Changes to a minibinder against a CoA-binding domain-containing protein

The target was a CoA-binding domain-containing protein from Agaricomycetes.

Target sequence: MQQAIKKTFLSSPAFAVVGASKDQSKWGTKVLQWYKARDYKVTPVHPVEPELEGIPAVKTLADLPNPSQTSVSVITPAPITLKLLQQAKELNVPALWLQPGTFDNDVTSFIETSGLKDRVIYGGHQCILVEGDGIRSNL

Starting minibinder sequence: EDEELEILAMAMFAVQILADARDSDDEESRRFTRRALRKYYRYYRRRVGGPSNGDSEKAKELRDLLAEAFSQLAKFSEQ

The two are predicted to dock like this:
């Protein structure tokens, strides 16, 4: 099940990263760099910064050019992750990848009770920086 | 095969998110660090194990960084 969601995730025409910053040592920034290095169409989502990694940012998921065709990488504390999932459900975001450390029981319960289970990669501490290239090679 | 290094990298990812939540202006995020620290520590400690003579230099460095990071987070969560 999760492997099929990972293939769906990376098949999207556009991507977003929530949790990047200007700090080059932060893992969210490394995820944004991962997309950029592979020439993906990626948009950082940040409440304040107008630009990250040379790419114009938007303030919310709703501000993405086409949220329903954008897969979202999440690198945020669980309370923020929960709010993002609520927005992503309403915007019909096709897939989300929750990086290690981004979920708790409230997040997991929401995924499982709100109809998102087949669109969200969560649990087991799954990481795009580890698995992403393997999935790409099998698309 | 660098499965051990991959697990250590995932642990560093989780630790950084806990640290960011600890330092957040958002009280709910700070409470998240207190709730999640023990669970994440146990999960990753069991998967990465303790130091061993077989560790590569990089694995040893990552284990040391993880131990220090969890120690700092533990001090926060006890307050």

All structures and effects on binding below came from prediction, so they are presumably reasonable estimates, but none was measured.

Trial 1 changed the binder's Ile17 to Met in the first helix, and Tyr40 to Leu and Tyr44 to Arg in the second. The starting design, the first incumbent, had no reliable placement on the target, so these residues had no known partners. The variant was predicted to bind worse. It too lacked a reliable placement, leaving no contacts to explain the difference.

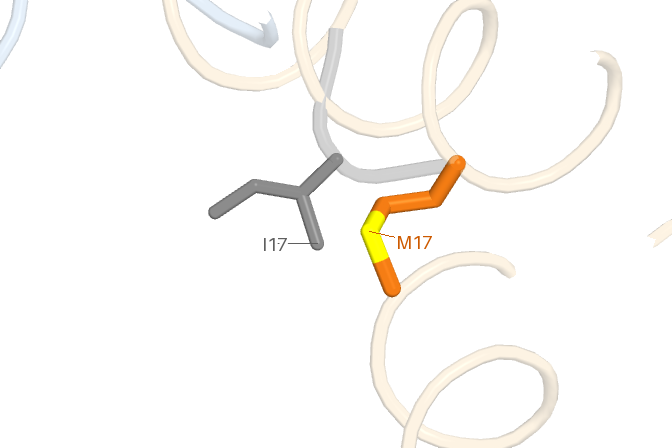
Ile17 to Met, with the old binder laid onto the new pose and no target residue near enough to draw; close-ups show old side chains gray, new ones orange and target residues blue. Only one of the repeated predictions is pictured each time, with dashes for its possible hydrogen bonds; only those that persist from model to model count as bonds in the text.

Trial 2 changed Glu4 to Pro near the start of the first helix, again without known partners. The result was a poorer predicted binder, still with no settled position. Proline removes a backbone hydrogen bond donor, but whether that mattered here was unclear.

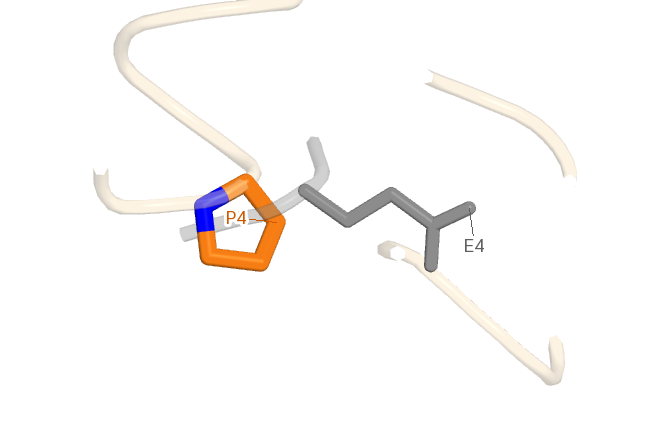
Glu4 to Pro, with no target residue near enough to draw.

Trial 3 changed Tyr43 to Phe in the second helix, removing a hydroxyl with no known partner. This was expected to hurt. The binder's position remained uncertain, so no lost bond could be blamed.

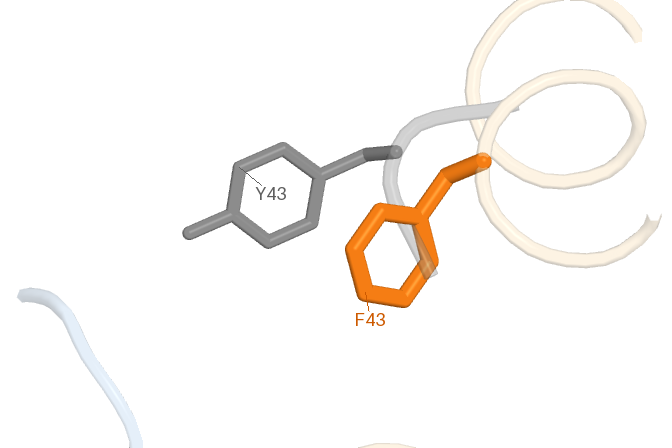
Tyr43 to Phe, with the old binder laid onto the new pose and no target residue near enough to draw.

Trial 4 changed Phe32 to Ser, trading a second-helix aromatic ring with no assigned contacts for a small polar group. Predicted binding was worse, and no dependable arrangement emerged to show why.

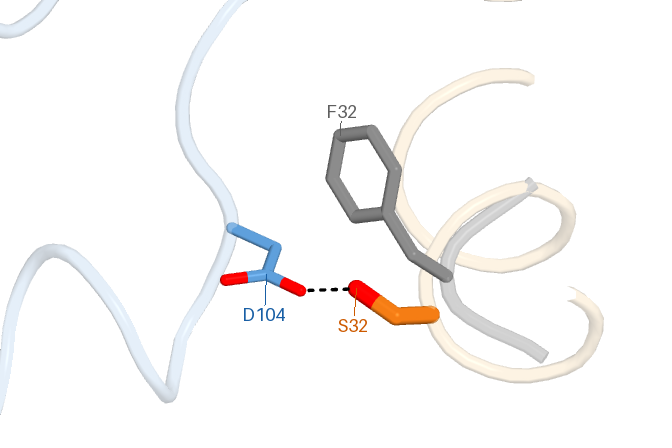
Phe32 to Ser near the target's Asp104, with the old binder laid onto the new pose.

Trial 5 changed Gln16 to Phe in the first helix, where the glutamine had no established contacts. The variant was a poorer predicted binder. The added hydrophobic surface did not settle it onto any site.

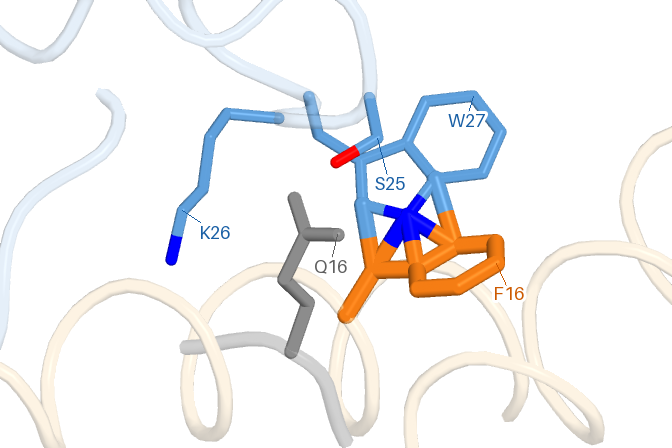
Gln16 to Phe, with the target's Ser25, Lys26 and Trp27.

Trial 6 changed Ala9 to Ile and Gln16 to Glu in the first helix, and Leu65 to Asp in the third. None had known partners. The modelled interface improved greatly, and this design became the incumbent with all three changes. It now had a defined position: Ile9 lay against the target's Trp27, while Glu16 touched the target's Lys26 and Trp27 and hydrogen bonded to the Trp27 backbone. Asp65 made no consistent target contact. Isoleucine offers an aromatic ring more nonpolar surface than alanine does, and a carboxylate suits backbone NH groups near a lysine. Both plausibly contributed, but no single change could be credited.

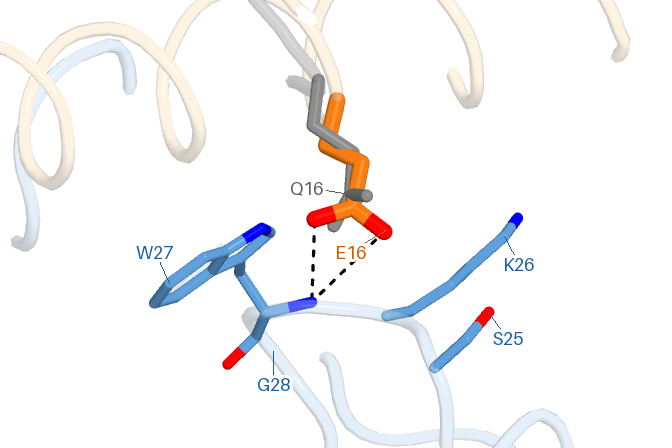
Gln16 to Glu, with the target's Ser25, Lys26, Trp27 and Gly28.

Trial 7 changed Phe32 to Ile. In the incumbent, the ring rested on the target's Pro77, Ala78 and Pro79. The variant was predicted to bind far worse, and its placement became unreliable. Aromatic faces stack well against proline rings, so this patch probably needed a broad, flat side chain as well as a hydrophobic one.

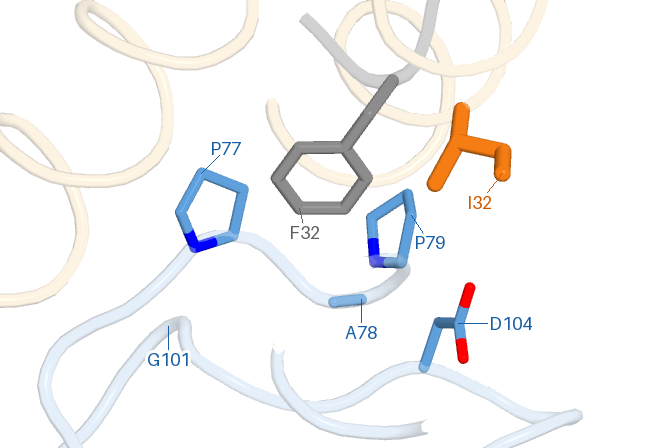
Phe32 to Ile, with the target's Pro77, Ala78, Pro79 and Asp104.

Trial 8 changed Met10 to Arg in the first helix. The methionine had touched the target's Pro100, His125, Cys127 and Val130. The variant was a better predicted binder and became the incumbent. Arg10 kept only the contact with Pro100, and the binder's Tyr40 lost a hydrogen bond to the backbone of the target's Gly101. These contacts did not explain the gain.

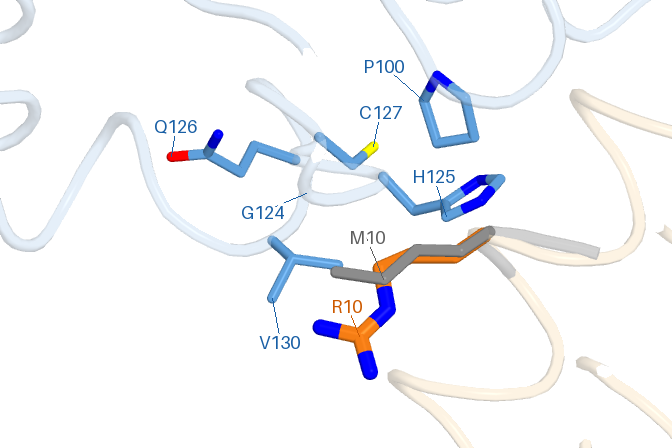
Met10 to Arg, with the target's Pro100, His125, Cys127 and Val130.

Trial 9 changed Ile17 to Leu, at a position touching the target's Ile75, Pro77 and Gly101. The modelled interface deteriorated. Leucine kept Ile75 and Gly101 but exchanged Pro77 for Thr76 and Thr102. The binder's Tyr40 regained its bond to the target's Gly101, while Glu16 lost a hydrogen bond that it made in the incumbent to the backbone of the target's Gly28. Moving the side chain's branch point may have shifted how the helix sat.

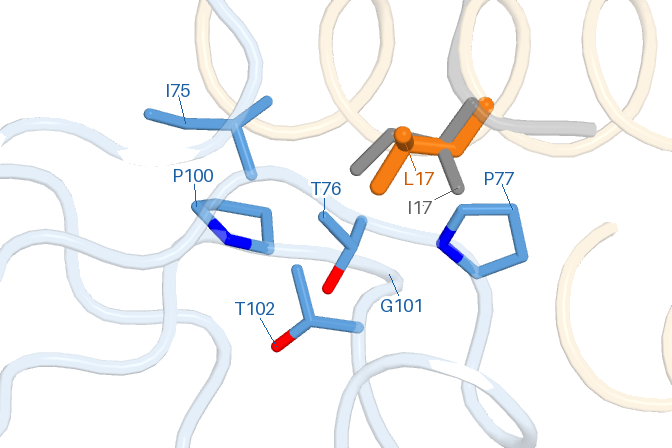
Ile17 to Leu, with the target's Ile75, Thr76, Pro77, Gly101 and Thr102.

Trial 10 changed Phe32 to Ser, this time with the ring known to cover the target's Pro77, Ala78 and Pro79. The change was expected to hurt badly. Serine only grazed the target's Ala78 and Asp104. The binder's Ile17 left the target's Pro77, Glu16 lost its bond to Gly28, and Arg10 traded Pro100 for a salt bridge with Glu131, while the binder's Ala14 reached Pro100. Uncovering the proline patch apparently disturbed the first helix too.

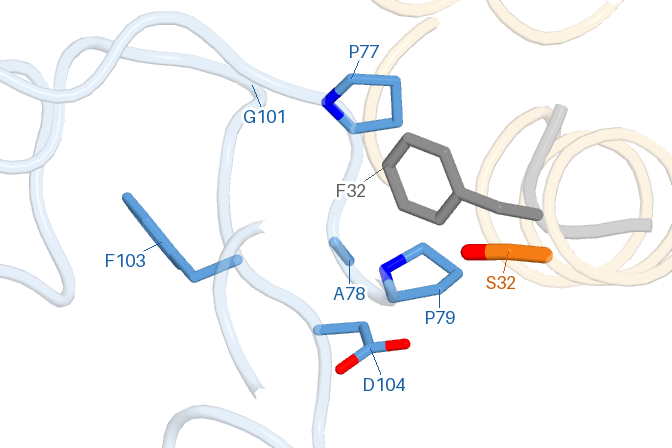
Phe32 to Ser, with the target's Pro77, Ala78, Pro79 and Asp104.

Trial 11 changed Glu6 to Phe, where the first helix met the target's Val130. The result was a much poorer predicted binder. Phenylalanine still touched Val130 but found no new partner, and the binder's Glu16 lost its bond to the target's Gly28. The bulky ring may have nudged the helix, though the contacts hardly accounted for so large a loss.

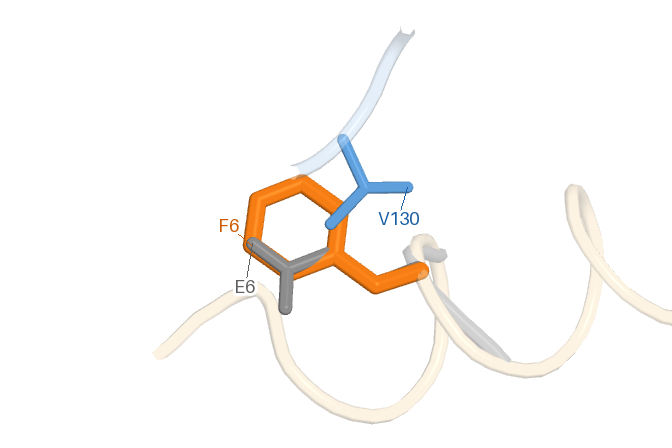
Glu6 to Phe, with the target's Val130.

Trial 12 changed Phe13 to Gly in the first helix. This ring sat among the target's Trp27, Val31, Ile75, Gln99, Pro100, Cys127 and Leu129. The modelled interface deteriorated sharply. Glycine merely brushed Trp27 and Pro100, and the binder's Glu16 again lost its bond to Gly28. The binder's Arg10 gained the target's Val130 and a salt bridge with Glu131, and Ala14 reached Pro100, without making up the loss. The change probably emptied a largely hydrophobic pocket, and glycine may also have loosened the helix.

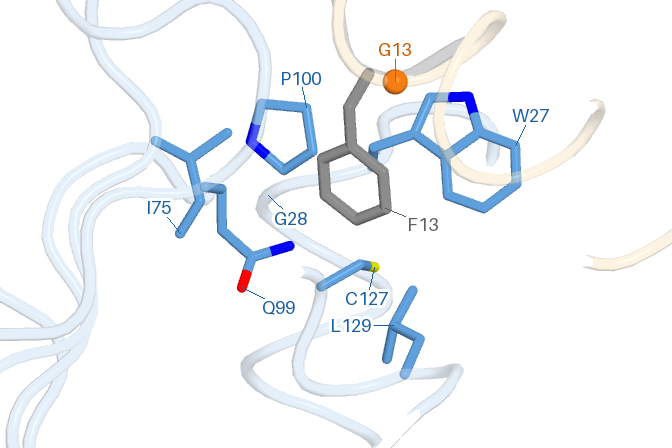
Phe13 to Gly, with the target's Trp27, Ile75, Gln99, Pro100, Cys127 and Leu129.

Trial 13 changed Glu16 to Ile. The glutamate lay against the target's Lys26 and Trp27 and hydrogen bonded to the backbone of Trp27 and Gly28. Predicted binding was far worse, and the binder no longer had a dependable position. An isoleucine side chain cannot accept hydrogen bonds, which suggested that those backbone bonds were an important anchor.

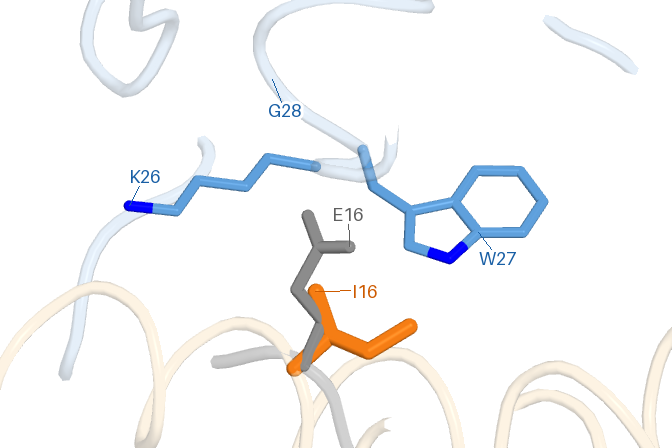
Glu16 to Ile, with the target's Lys26, Trp27 and Gly28.

Trial 14 changed Glu28 to Asn, Tyr40 to Ser and Tyr43 to Phe, all in the second helix. Glu28 had touched the target's Pro79. Both tyrosines had touched the target's His125, and Tyr40 also met Gly101 and hydrogen bonded to the Phe103 backbone. Together the changes were expected to hurt greatly, and no reliable placement survived. Serine probably could not span the distance that Tyr40 had, but the blame could not be divided among the three changes.

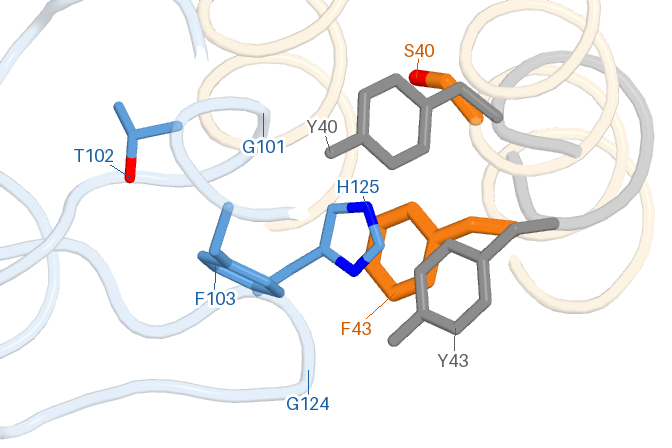
Tyr40 to Ser and Tyr43 to Phe, with the target's Gly101, Phe103, Gly124 and His125.

Trial 15 changed Arg35 to Pro within the second helix, where the arginine only skimmed the target's Asp104. The variant was predicted to bind much worse. Proline made no lasting target contact, although the binder's Ile17 picked up the target's Thr102. With so little direct contact lost, the likelier cause was distortion of the helix carrying Phe32 and Tyr40.

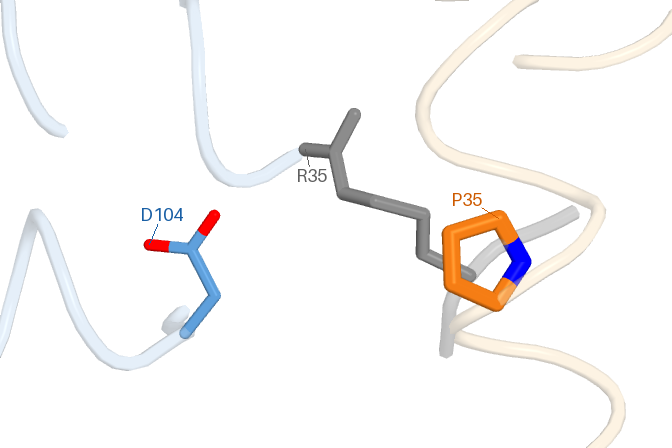
Arg35 to Pro, with the target's Asp104.

Trial 16 changed Ile17 to Val, Ser29 to Gly and Phe32 to Arg. Ile17 had touched the target's Ile75, Pro77 and Gly101, Ser29 had grazed Pro77, Pro79 and Ile80, and Phe32 had covered Pro77 through Pro79. The modelled interface deteriorated severely. Valine kept the old partners and added Thr102, glycine had no steady partner, and Arg32 left the proline patch for salt bridges with the target's Asp104 and Asp106. Among other shifts, the binder's Glu28 left the target's Pro79 and Tyr40 lost its bond to Phe103. Losing the ring fitted the earlier results at position 32, though the other changes may have contributed.

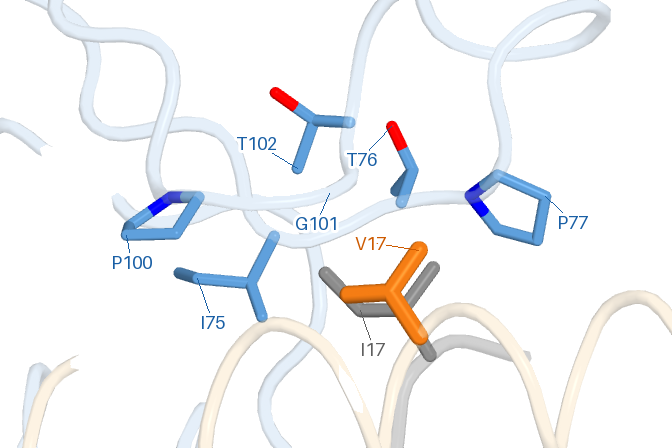
Ile17 to Val, with the target's Ile75, Pro77, Gly101 and Thr102.

Trial 17 changed Arg10 to His, replacing a side chain that touched the target's Pro100. This gave a poorer predicted binder. Histidine kept Pro100 and added His125, to which the binder's Tyr43 now hydrogen bonded. The binder's Tyr40 moved its backbone bond from the target's Phe103 to Gly101, and Ile17 gained Thr102. These rearrangements offered no clear reason for the decline.

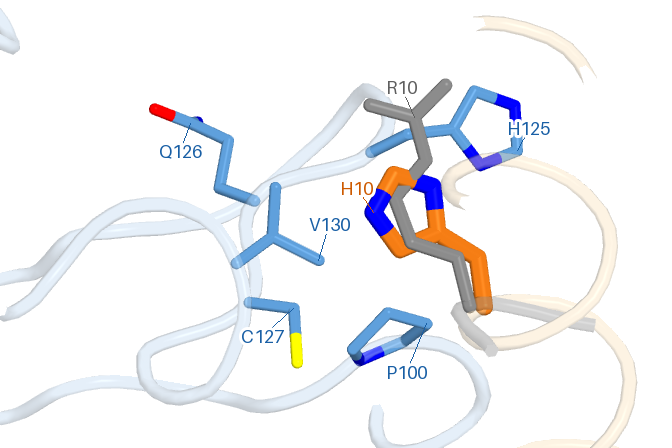
Arg10 to His, with the target's Pro100, His125, Cys127 and Val130.

Trial 18 changed Glu28 to Tyr, at the binder's contact with the target's Pro79. The change was expected to hurt considerably. Tyrosine still touched Pro79, and the binder's Arg10 gained a salt bridge with the target's Glu131, so the contacts left the loss unexplained. The glutamate's charge may have suited the target's nearby Lys83, although no salt bridge between them was seen.

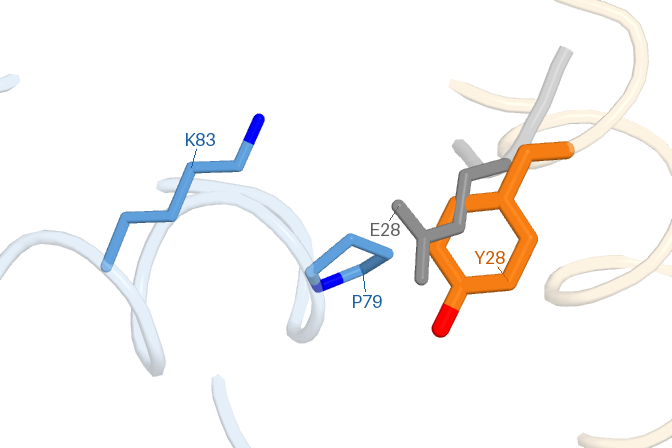
Glu28 to Tyr, with the target's Pro79 and Lys83.

Trial 19 changed Arg10 to Pro, again at the contact with the target's Pro100. The variant was predicted to bind far better and became the incumbent. Proline touched the target's Pro100, His125, Cys127 and Val130. Around it, the binder's Ile7 reached His125, Ile9 reached Leu129 and Ala14 reached Pro100, although Tyr44 lost a hydrogen bond to His125. Methionine had touched the same residues as proline, so that set of partners could not be the whole explanation. Proline's compact ring, or a bend it introduced, may have seated the helix more closely than methionine, arginine or histidine allowed.

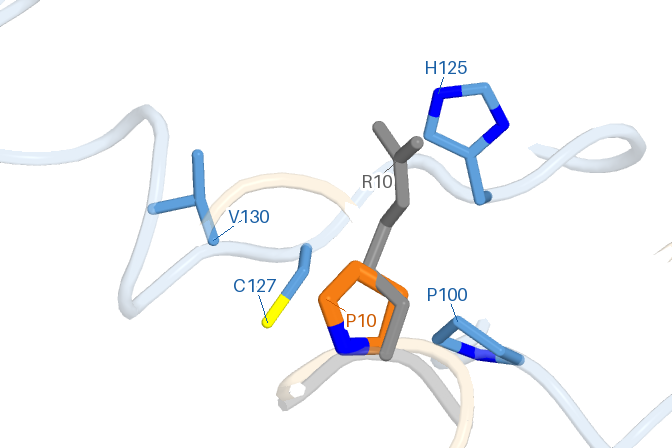
Arg10 to Pro, with the target's Pro100, His125, Cys127 and Val130.

That design was the best overall, a far better predicted binder than the start, with a confidently modelled interface. It carried Ala9 to Ile, Met10 to Pro, Gln16 to Glu and Leu65 to Asp.

Final sequence: EDEELEILIPAMFAVEILADARDSDDEESRRFTRRALRKYYRYYRRRVGGPSNGDSEKAKELRDDLAEAFSQLAKFSEQ

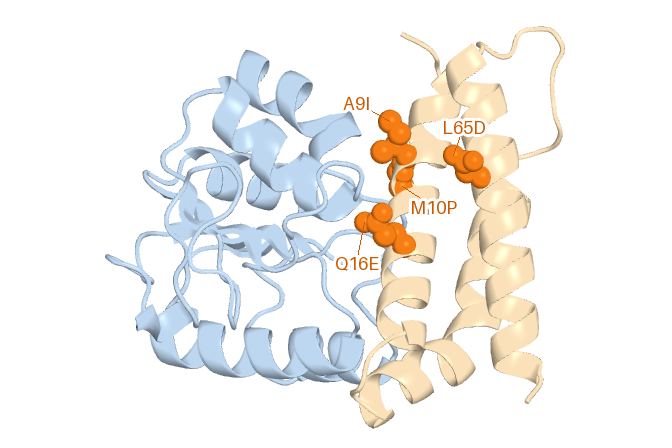
The final complex, with the target pale blue, the binder pale orange and side chains that differ from the start as orange spheres.

The predictions favored a first helix that placed a large hydrophobic ring, Phe13, in the pocket around the target's Trp27, Ile75, Pro100 and Leu129, with Ile9 and Met12 also against Trp27. They favored proline at binder position 10 beside the target's Pro100 and Cys127, isoleucine over leucine at 17, and a hydrogen bond acceptor, Glu16, at the backbone of the target's Trp27 and Gly28. The binder's Asp20 added a salt bridge to the target's Lys26, though it was never tested.

On the second helix, the predictions favored an aromatic Phe32 over the target's Pro77 to Pro79. The binder's Tyr40 hydrogen bonded to the backbone of the target's Gly101 and Phe103, and Tyr43 to His125, so these sites appeared to suit long side chains with polar tips, though neither was tested alone in a well-placed design. The predictions argued against giving up the rings at binder positions 13 and 32, a nonpolar residue at 16, aromatics in place of Glu6 or Glu28, and proline at 35. New salt bridges did not rescue the predicted binding of any design that had lost its hydrophobic packing.